Side-chain changes in an antibody Fv modelled against ribosomal protein L35Ae

The target was the 50S ribosomal protein L35Ae from Candidatus Lokiarchaeota.

Target sequence: MSDIVIGLKGSIVNYRMSKKIIHPRFSILMFDGITTRTDAGKKLLGHTVHWTTSSGKVMKGKITRVHGNNGAVCAHFKDGGLPGQAFGTKVTIVK

Starting Fv, with heavy (HC) and light (LC) chains each numbered sequentially: VH: QVQLQQSGAELVRPGTSVKISCKASGYGAAFFQIGWVKQRPGHGLEWIGDIFLLKGTTNYNEKFKGKATLTADTSSSTAYMQLSSLTSEDSAVYFCATETPIDIYWGQGTTLTVSS VL: DIQMTQSSSSFSVSLGDRTTITCKASEDIGRVVAWFQQKPGNAPRLLISGASNLATGVPSRFSGSGSGKDYTLSITSLQTEDVATYYCQQELKNVFTFGGGTKLEIK

Structure prediction before any mutation:
């Protein structure tokens, strides 16, 4: 159950078209091969993700909700939101 | 800043149709997926379906196919729900709602009374 | 469709007490469950997502737990503003379904 997705890569997706970040600690993620709400819920919910800065600092997030019907999820980064340069880059499920 | 504003209460006769609107405002409103929920006393909450405002793509609860028709006007960021062949069972409060990364935002509700 | 059952339709509780509202799914929903609060005349308000994740602005006296088919919403130190009807909702499958609701009343 839990180990099937460890190491899975995802992209930080943002349909936001504004320069103002309204949701500083929440990000929408799409993971490779996860394309339905049911799969996102069963496989991704509750997992921890890492995003690594260019300097090597790790930002940790938790997948807290399924978002939409196409496999997207919402992750909460409690220690600080992802910088704008994170959009379009990869995250990894680590546990 | 996200707001959903619904049209006003309706009093209608059986066998007619009604169209309820839900206008979205706030950042990114054109990208909202607007869901519709029916609430009758004694029956709780029922999800009817949703519509993606930008594309008009719909998804329905099978129970409401033929009863409810969801449409959108992208230029005004407004979703519509038409209810057809009205009966007393359609008397309810209808809510629209949209999910954002932070929260779920709800319209104020539209009361429909179907009375002969 | 996934049925969501809230076995108690109402509770009477004293201010300051702890109370627990339960919700049972007809199949394993993988913790893809939300809890809503609704007061008369108002739209529902999201309290909990993903079984245990508190929504923004919701007081910490609310908490959620559970797995598989069985889920709970807990309120510690009940306040007067907590008098409402509470609904669970499965969000795993795209015919979203709600529990029948549990109304909290003050003794």
């Amino acid at each position: 159950m839990s180990d099937i997705v460890i190491g899975l890569k995802g992209s930080i997706v943002n349909y936001r078209m504004s320069k103002k970040i309204i949701h500083p600690r929440f990000s929408i993620l799409m993971f490779d091969g996860i394309t339905t709400r049911t799969d996102a819920g069963k496989k991704l919910l509750g997992h921890t993700v890492h995003w690594t800065t260019s300097s090597g600092k790790v930002m940790k997030g938790k997948i807290t909700r399924v978002h939409g019907n196409n496999g997207a999820v919402c992750a909460h980064f409690k220690d600080g939101g992802l910088p704008g340069q994170a959009f379009g880059t990869k995250v990894t499920i680590v546990k | 800043q996200v707001q959903l504003q619904q049209s006003g209460a309706e009093l209608v006769r059986p066998g007619t149709s009604v169209k309820i609107s839900c206008k979205a405002s706030g950042y990114g409103a054109a990208f909202f997926q607007i869901g519709w929920v029916k609430q009758r006393p004694g029956h709780g909450l029922e999800w009817i379906g949703d519509i993606f405002l930008l594309k008009g793509t719909t998804n329905y609860n099978e129970k409401f196919k033929g009863k409810a028709t969801l449409t959108a006007d992208t230029s005004s960021s407004t979703a519509y729900m038409q209810l057809s062949s009205l009966t007393s069972e359609d008397s309810a409060v209808y809510f629209c709602a949209t999910e954002t990364p932070i929260d779920i935002y709800w319209g104020q509700g539209t009361t429909l009374t179907v009375s002969s | 469709d996934i049925q969501m059952t809230q076995s108690s339709s109402s509770f009477s509780v004293s201010l300051g007490d702890r109370t627990t509202i339960t919700c049972k799914a007809s199949e394993d929903i993988g913790r893809v469950v939300a809890w809503f609060q609704q007061k008369p005349g108002n739209a529902p308000r999201l309290l909990i997502s993903g079984a245990s994740n508190l929504a923004t602005g919701v007081p910490s006296r609310f908490s959620g737990s559970g797995s598989g088919k069985d889920y709970t919403l807990s309120i510690t130190s009940l306040q007067t503003e907590d008098v409402a009807t509470y609904y669970c909702q499965q969000e795993l499958k795209n015919v979203f379904t709600f529990g029948g609701g549990t109304k909290l009343e003050i003794k």

None of these binders was made or assayed, and all structures and effects on binding are predictions.

The first design changed LC F96, a CDR-L3 residue that packed against target R37, to asparagine. F96N was predicted to be harmful. The asparagine only grazed R37, although LC V32 gained contact with target V66. A short polar side chain probably gave the arginine too little surface to rest on.

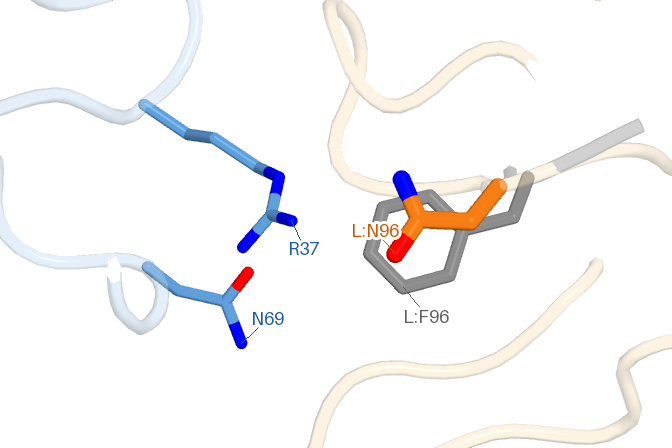
LC F96N beside target R37 and N69, with the old side chain gray, the new one orange and the target's residues blue. Here and below, any dashes link polar atoms that lie close in one sampled model; a bond that most other predictions lack is treated as absent in the text.

LC L92R replaced a CDR-L3 leucine that lay against target T38, G41 and K42 and hydrogen-bonded to T38 through its backbone. Predicted binding was far weaker. The arginine could not be placed reliably, so any explanation is tentative, but a long cation may be ill suited to a helix face carrying K42.

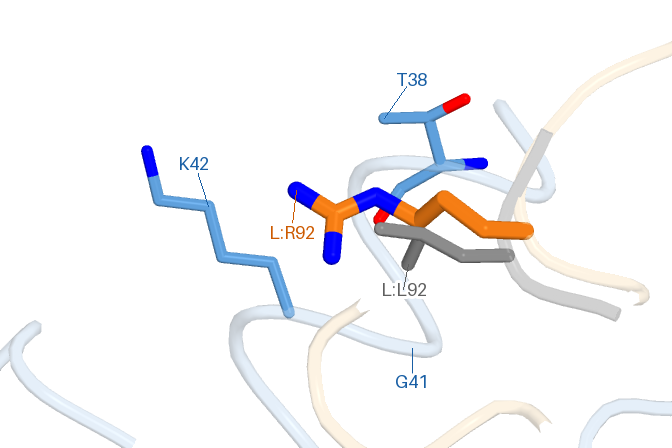
LC L92R with target T38, G41 and K42.

LC F96L exchanged the ring resting on target R37 for a leucine. The change was predicted to be helpful, and this design became the parent. Leucine kept the R37 contact. LC V32 reached target V66, and target R65 gained packing from HC I104 and a salt bridge with LC E91 while losing its hydrogen bond to the HC T100 backbone. Taken with F96N, this suggested that the position needed a nonpolar side chain but not an aromatic one.

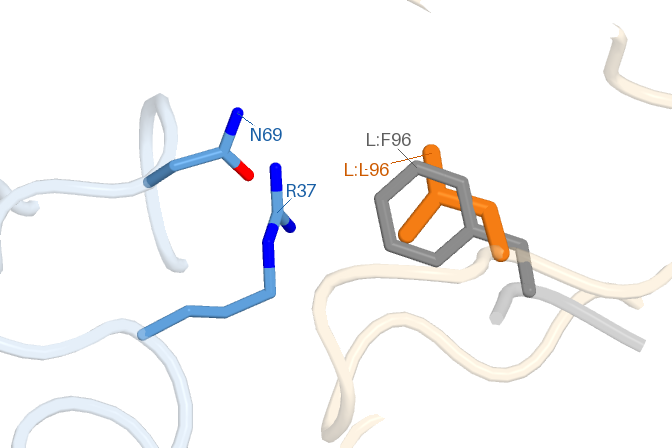
LC F96L with target R37 and N69.

HC F32V and LC R31F were introduced together, at CDR-H1 and CDR-L1 residues that only brushed target Y15 and L45, respectively. The pair ranked lower than the parent. The valine made no stable contact, and the new phenylalanine still hardly reached L45. HC P101 lost target Y15, HC Y27 traded target R16 for K20, and HC I102 gained target H23 and F26. The cost could not be assigned to either change alone.

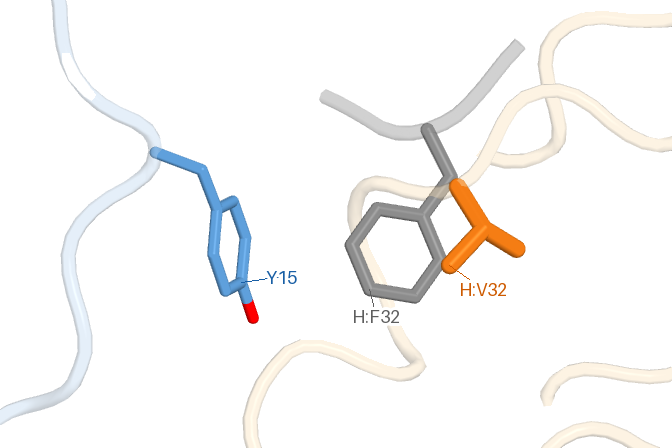
HC F32V with target Y15.

LC L92Q altered the leucine that, in this parent, packed on target T38 and K42 and retained its backbone hydrogen bond to T38. It was expected to hurt binding severely. As with arginine, the modelled position was uncertain. Because glutamine is neutral, charge repulsion could not explain both results; the loss of a branched hydrophobic side chain against the helix was the likelier common cause.

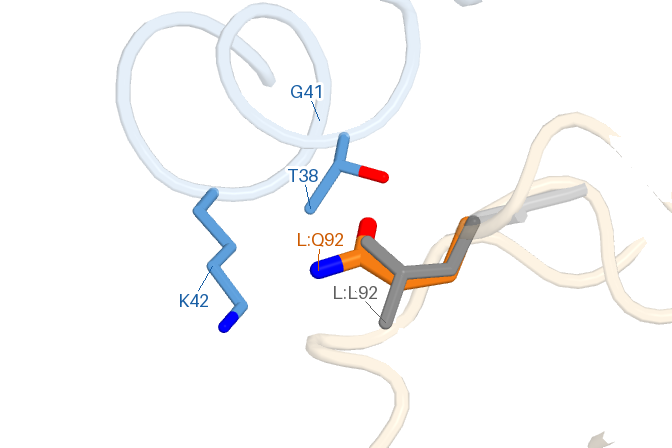
LC L92Q with target T38, G41 and K42.

LC S49D changed a framework serine that hydrogen-bonded to the backbone of target T64 and packed against R65. Predicted binding was weaker. The aspartate formed a salt bridge with R65, which also gained hydrogen bonds to the backbone of HC T100 and P101. However, the T64 bond disappeared, HC E99 stopped packing on target R65 and H67, and HC I104 left R65. Another acid may have added little beside an arginine that already had acidic partners, while displacing useful contacts.

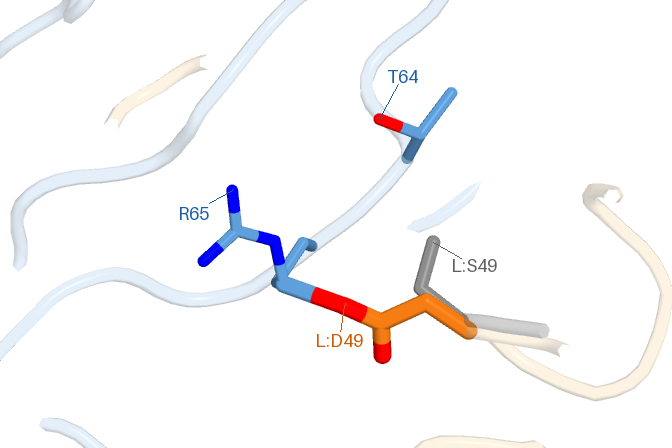
LC S49D with target T64 and R65.

In CDR-L1, LC G30Y added a large side chain where glycine had scarcely contacted target L45. This was predicted to be advantageous and was carried into the parent. The tyrosine packed against target K42, which LC L92 no longer touched. Its ring probably offered a broad surface for the aliphatic part of the lysine.

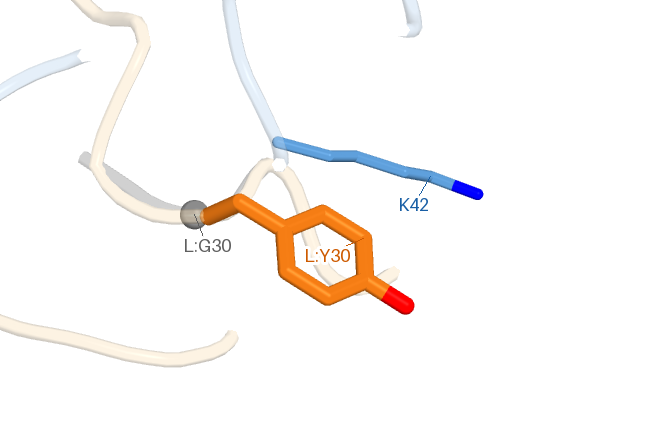
LC G30Y with target K42.

HC N59T changed a CDR-H2 residue in marginal contact with target N69. It was predicted to be harmless but of no benefit, and was not kept. Threonine was equally distant from N69, consistent with a peripheral position. HC Y27 lost contact with target R16 at no evident cost.

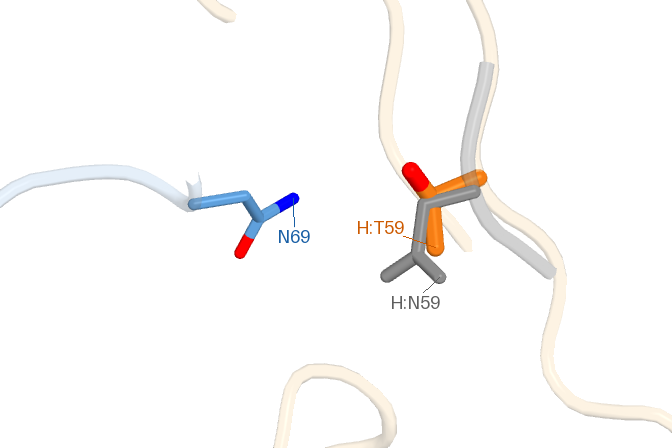
HC N59T with target N69.

HC E99K reversed the charge of a CDR-H3 glutamate that formed a salt bridge with target R65. The reversal was predicted to be damaging. The lysine sat close to target R37 and R65, LC L96 lost its packing on R37, and HC Y27 lost target R16. Replacing an attraction with repulsion between like charges was the probable cause.

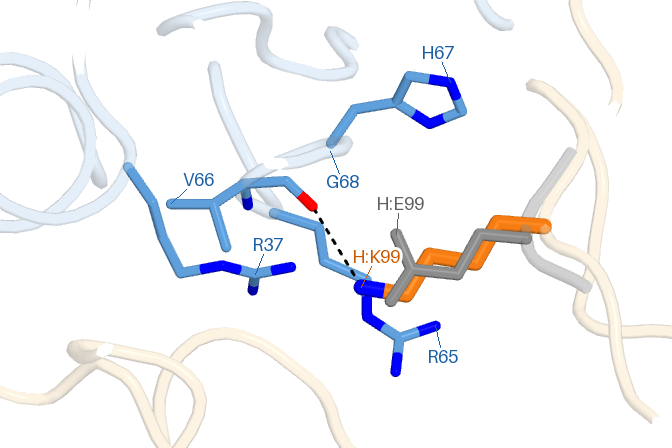
HC E99K with target R37, R65, V66, H67 and G68.

Also in CDR-H3, HC I102M replaced an isoleucine that packed against target H23. The design ranked level with the parent, which was retained. Methionine lay against target P24 and F26 instead, apparently exchanging one nonpolar contact surface for another of similar value.

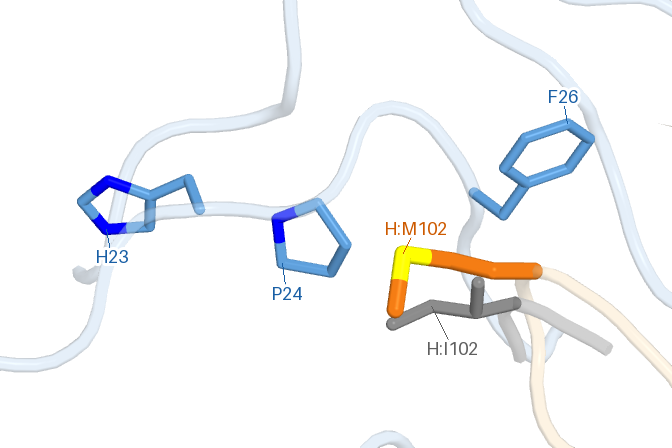
HC I102M with target H23, P24 and F26.

HC Y27L removed a CDR-H1 ring that contacted target R16, S18, I21 and I22. The change was predicted to be tolerated, with no gain, and was not adopted. Leucine held no stable contact with the target, so the contacts did not explain the outcome. The tyrosine's partners shifted between designs, and its packing may have been loose.

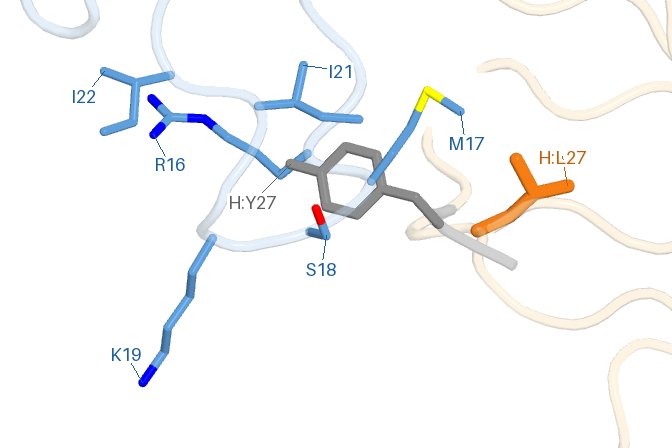
HC Y27L with target R16, M17, S18, K19, I21 and I22.

LC V32M lengthened a CDR-L1 side chain seated against target G41, L45 and V66. This design ranked far lower than the parent. Methionine kept G41 and V66 but lost L45. LC L92 regained target K42 but lost its backbone-to-backbone hydrogen bond with T38, and the bond to the target T64 backbone passed from LC S49 to LC N53. The longer side chain probably did not fit without shifting the light chain on the helix.

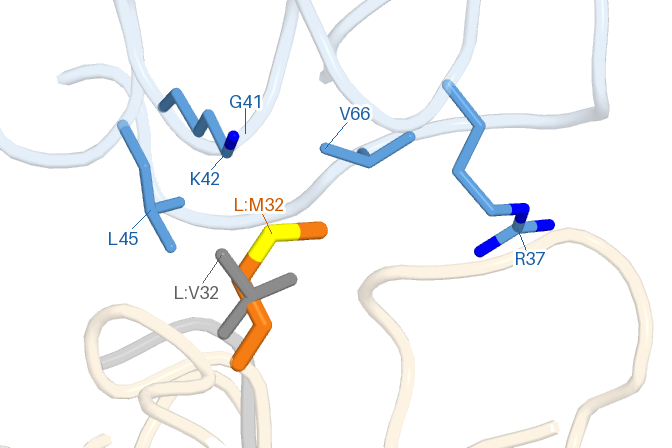
LC V32M with target R37, G41, K42, L45 and V66.

HC G28T and LC V32T were combined in the next design. The CDR-H1 glycine had no stable target contact, while the valine lay against target G41, L45 and V66. Together they were expected to help, and both entered the parent. LC T32, similar in size and branching to valine, kept L45 and V66. HC T28 and HC G26 formed backbone-to-backbone hydrogen bonds with target R16 and S18, respectively. HC V2 and T100 packed on target M17, while HC Y27 released R16. Closer pairing of CDR-H1 with this target loop was a plausible reason, but neither change was tried alone.

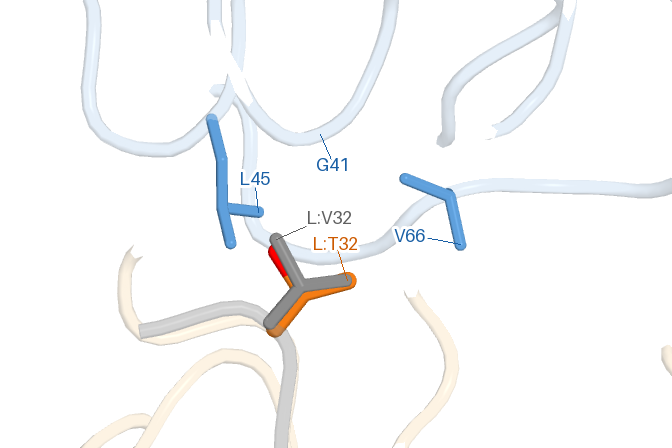
LC V32T with target G41, L45 and V66.

LC N53L replaced a CDR-L2 asparagine that hydrogen-bonded to target K62 and packed on T64. Binding was predicted to weaken. Leucine preserved the packing but could not form the hydrogen bond, which likely accounted for part of the loss. Farther away, HC T28 lost its bond to target R16, and HC V2 and T100 left M17.

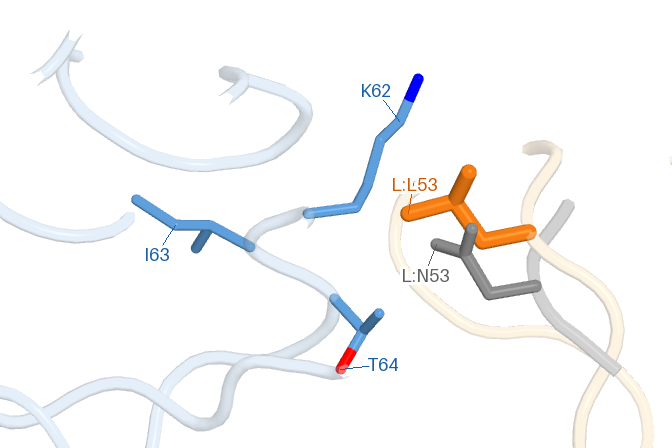
LC N53L with target K62, I63 and T64.

LC T32I enlarged the threonine that rested on target L45 and V66. It was predicted to be harmful. Isoleucine additionally touched target G41 and K42, and LC L92 traded G41 for K42. However, the backbone-to-backbone hydrogen bonds from LC G50 to target T64 and from LC L92 to target T38 were lost. As with methionine, extra bulk seemed to prevent the neighboring backbones from meeting.

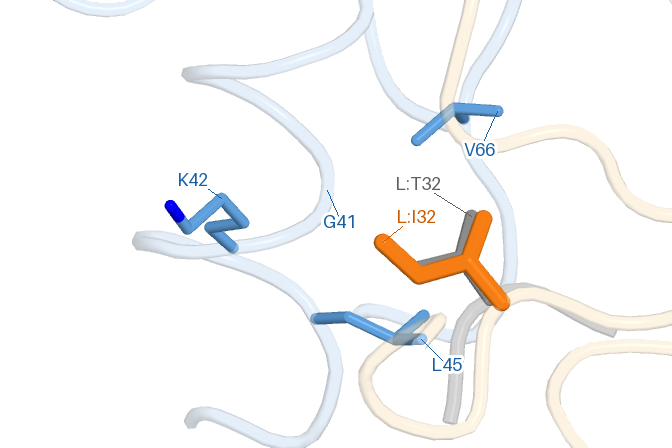
LC T32I with target G41, K42, L45 and V66.

The best design overall carried HC G28T with LC G30Y, V32T and F96L. It ranked far higher than the starting Fv, and its interface was modelled with confidence.

Final sequence: VH: QVQLQQSGAELVRPGTSVKISCKASGYTAAFFQIGWVKQRPGHGLEWIGDIFLLKGTTNYNEKFKGKATLTADTSSSTAYMQLSSLTSEDSAVYFCATETPIDIYWGQGTTLTVSS VL: DIQMTQSSSSFSVSLGDRTTITCKASEDIYRTVAWFQQKPGNAPRLLISGASNLATGVPSRFSGSGSGKDYTLSITSLQTEDVATYYCQQELKNVLTFGGGTKLEIK

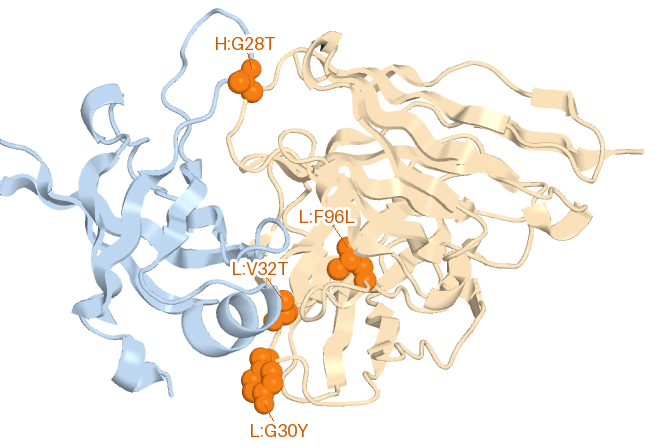
The final complex, with the target pale blue, the binder pale orange and side chains that differ from the start as orange spheres.

Around target R37 to L45, the predictions favored closely fitted packing: leucine at LC 92 against T38 and G41, leucine at LC 96 against R37, and tyrosine at LC 30 against K42. LC 32 suited a small branched residue, valine or threonine, against L45 and V66. Along target K62 to R65, they favored neutral hydrogen-bonding side chains at LC 49 and 53, with glutamate retained at HC 99. Target Y15 to S18 was held by backbone pairing with CDR-H1 and by packing from the heavy chain, whereas HC 27, 59 and 102 tolerated the replacements tried. The predictions disfavored polar side chains at LC 92 and 96, extra bulk at LC 32, an acid at LC 49, leucine at LC 53 and a positive charge at HC 99. New contacts did not help when they came at the expense of the light chain's hydrogen bonds to the target backbone at T38 and T64.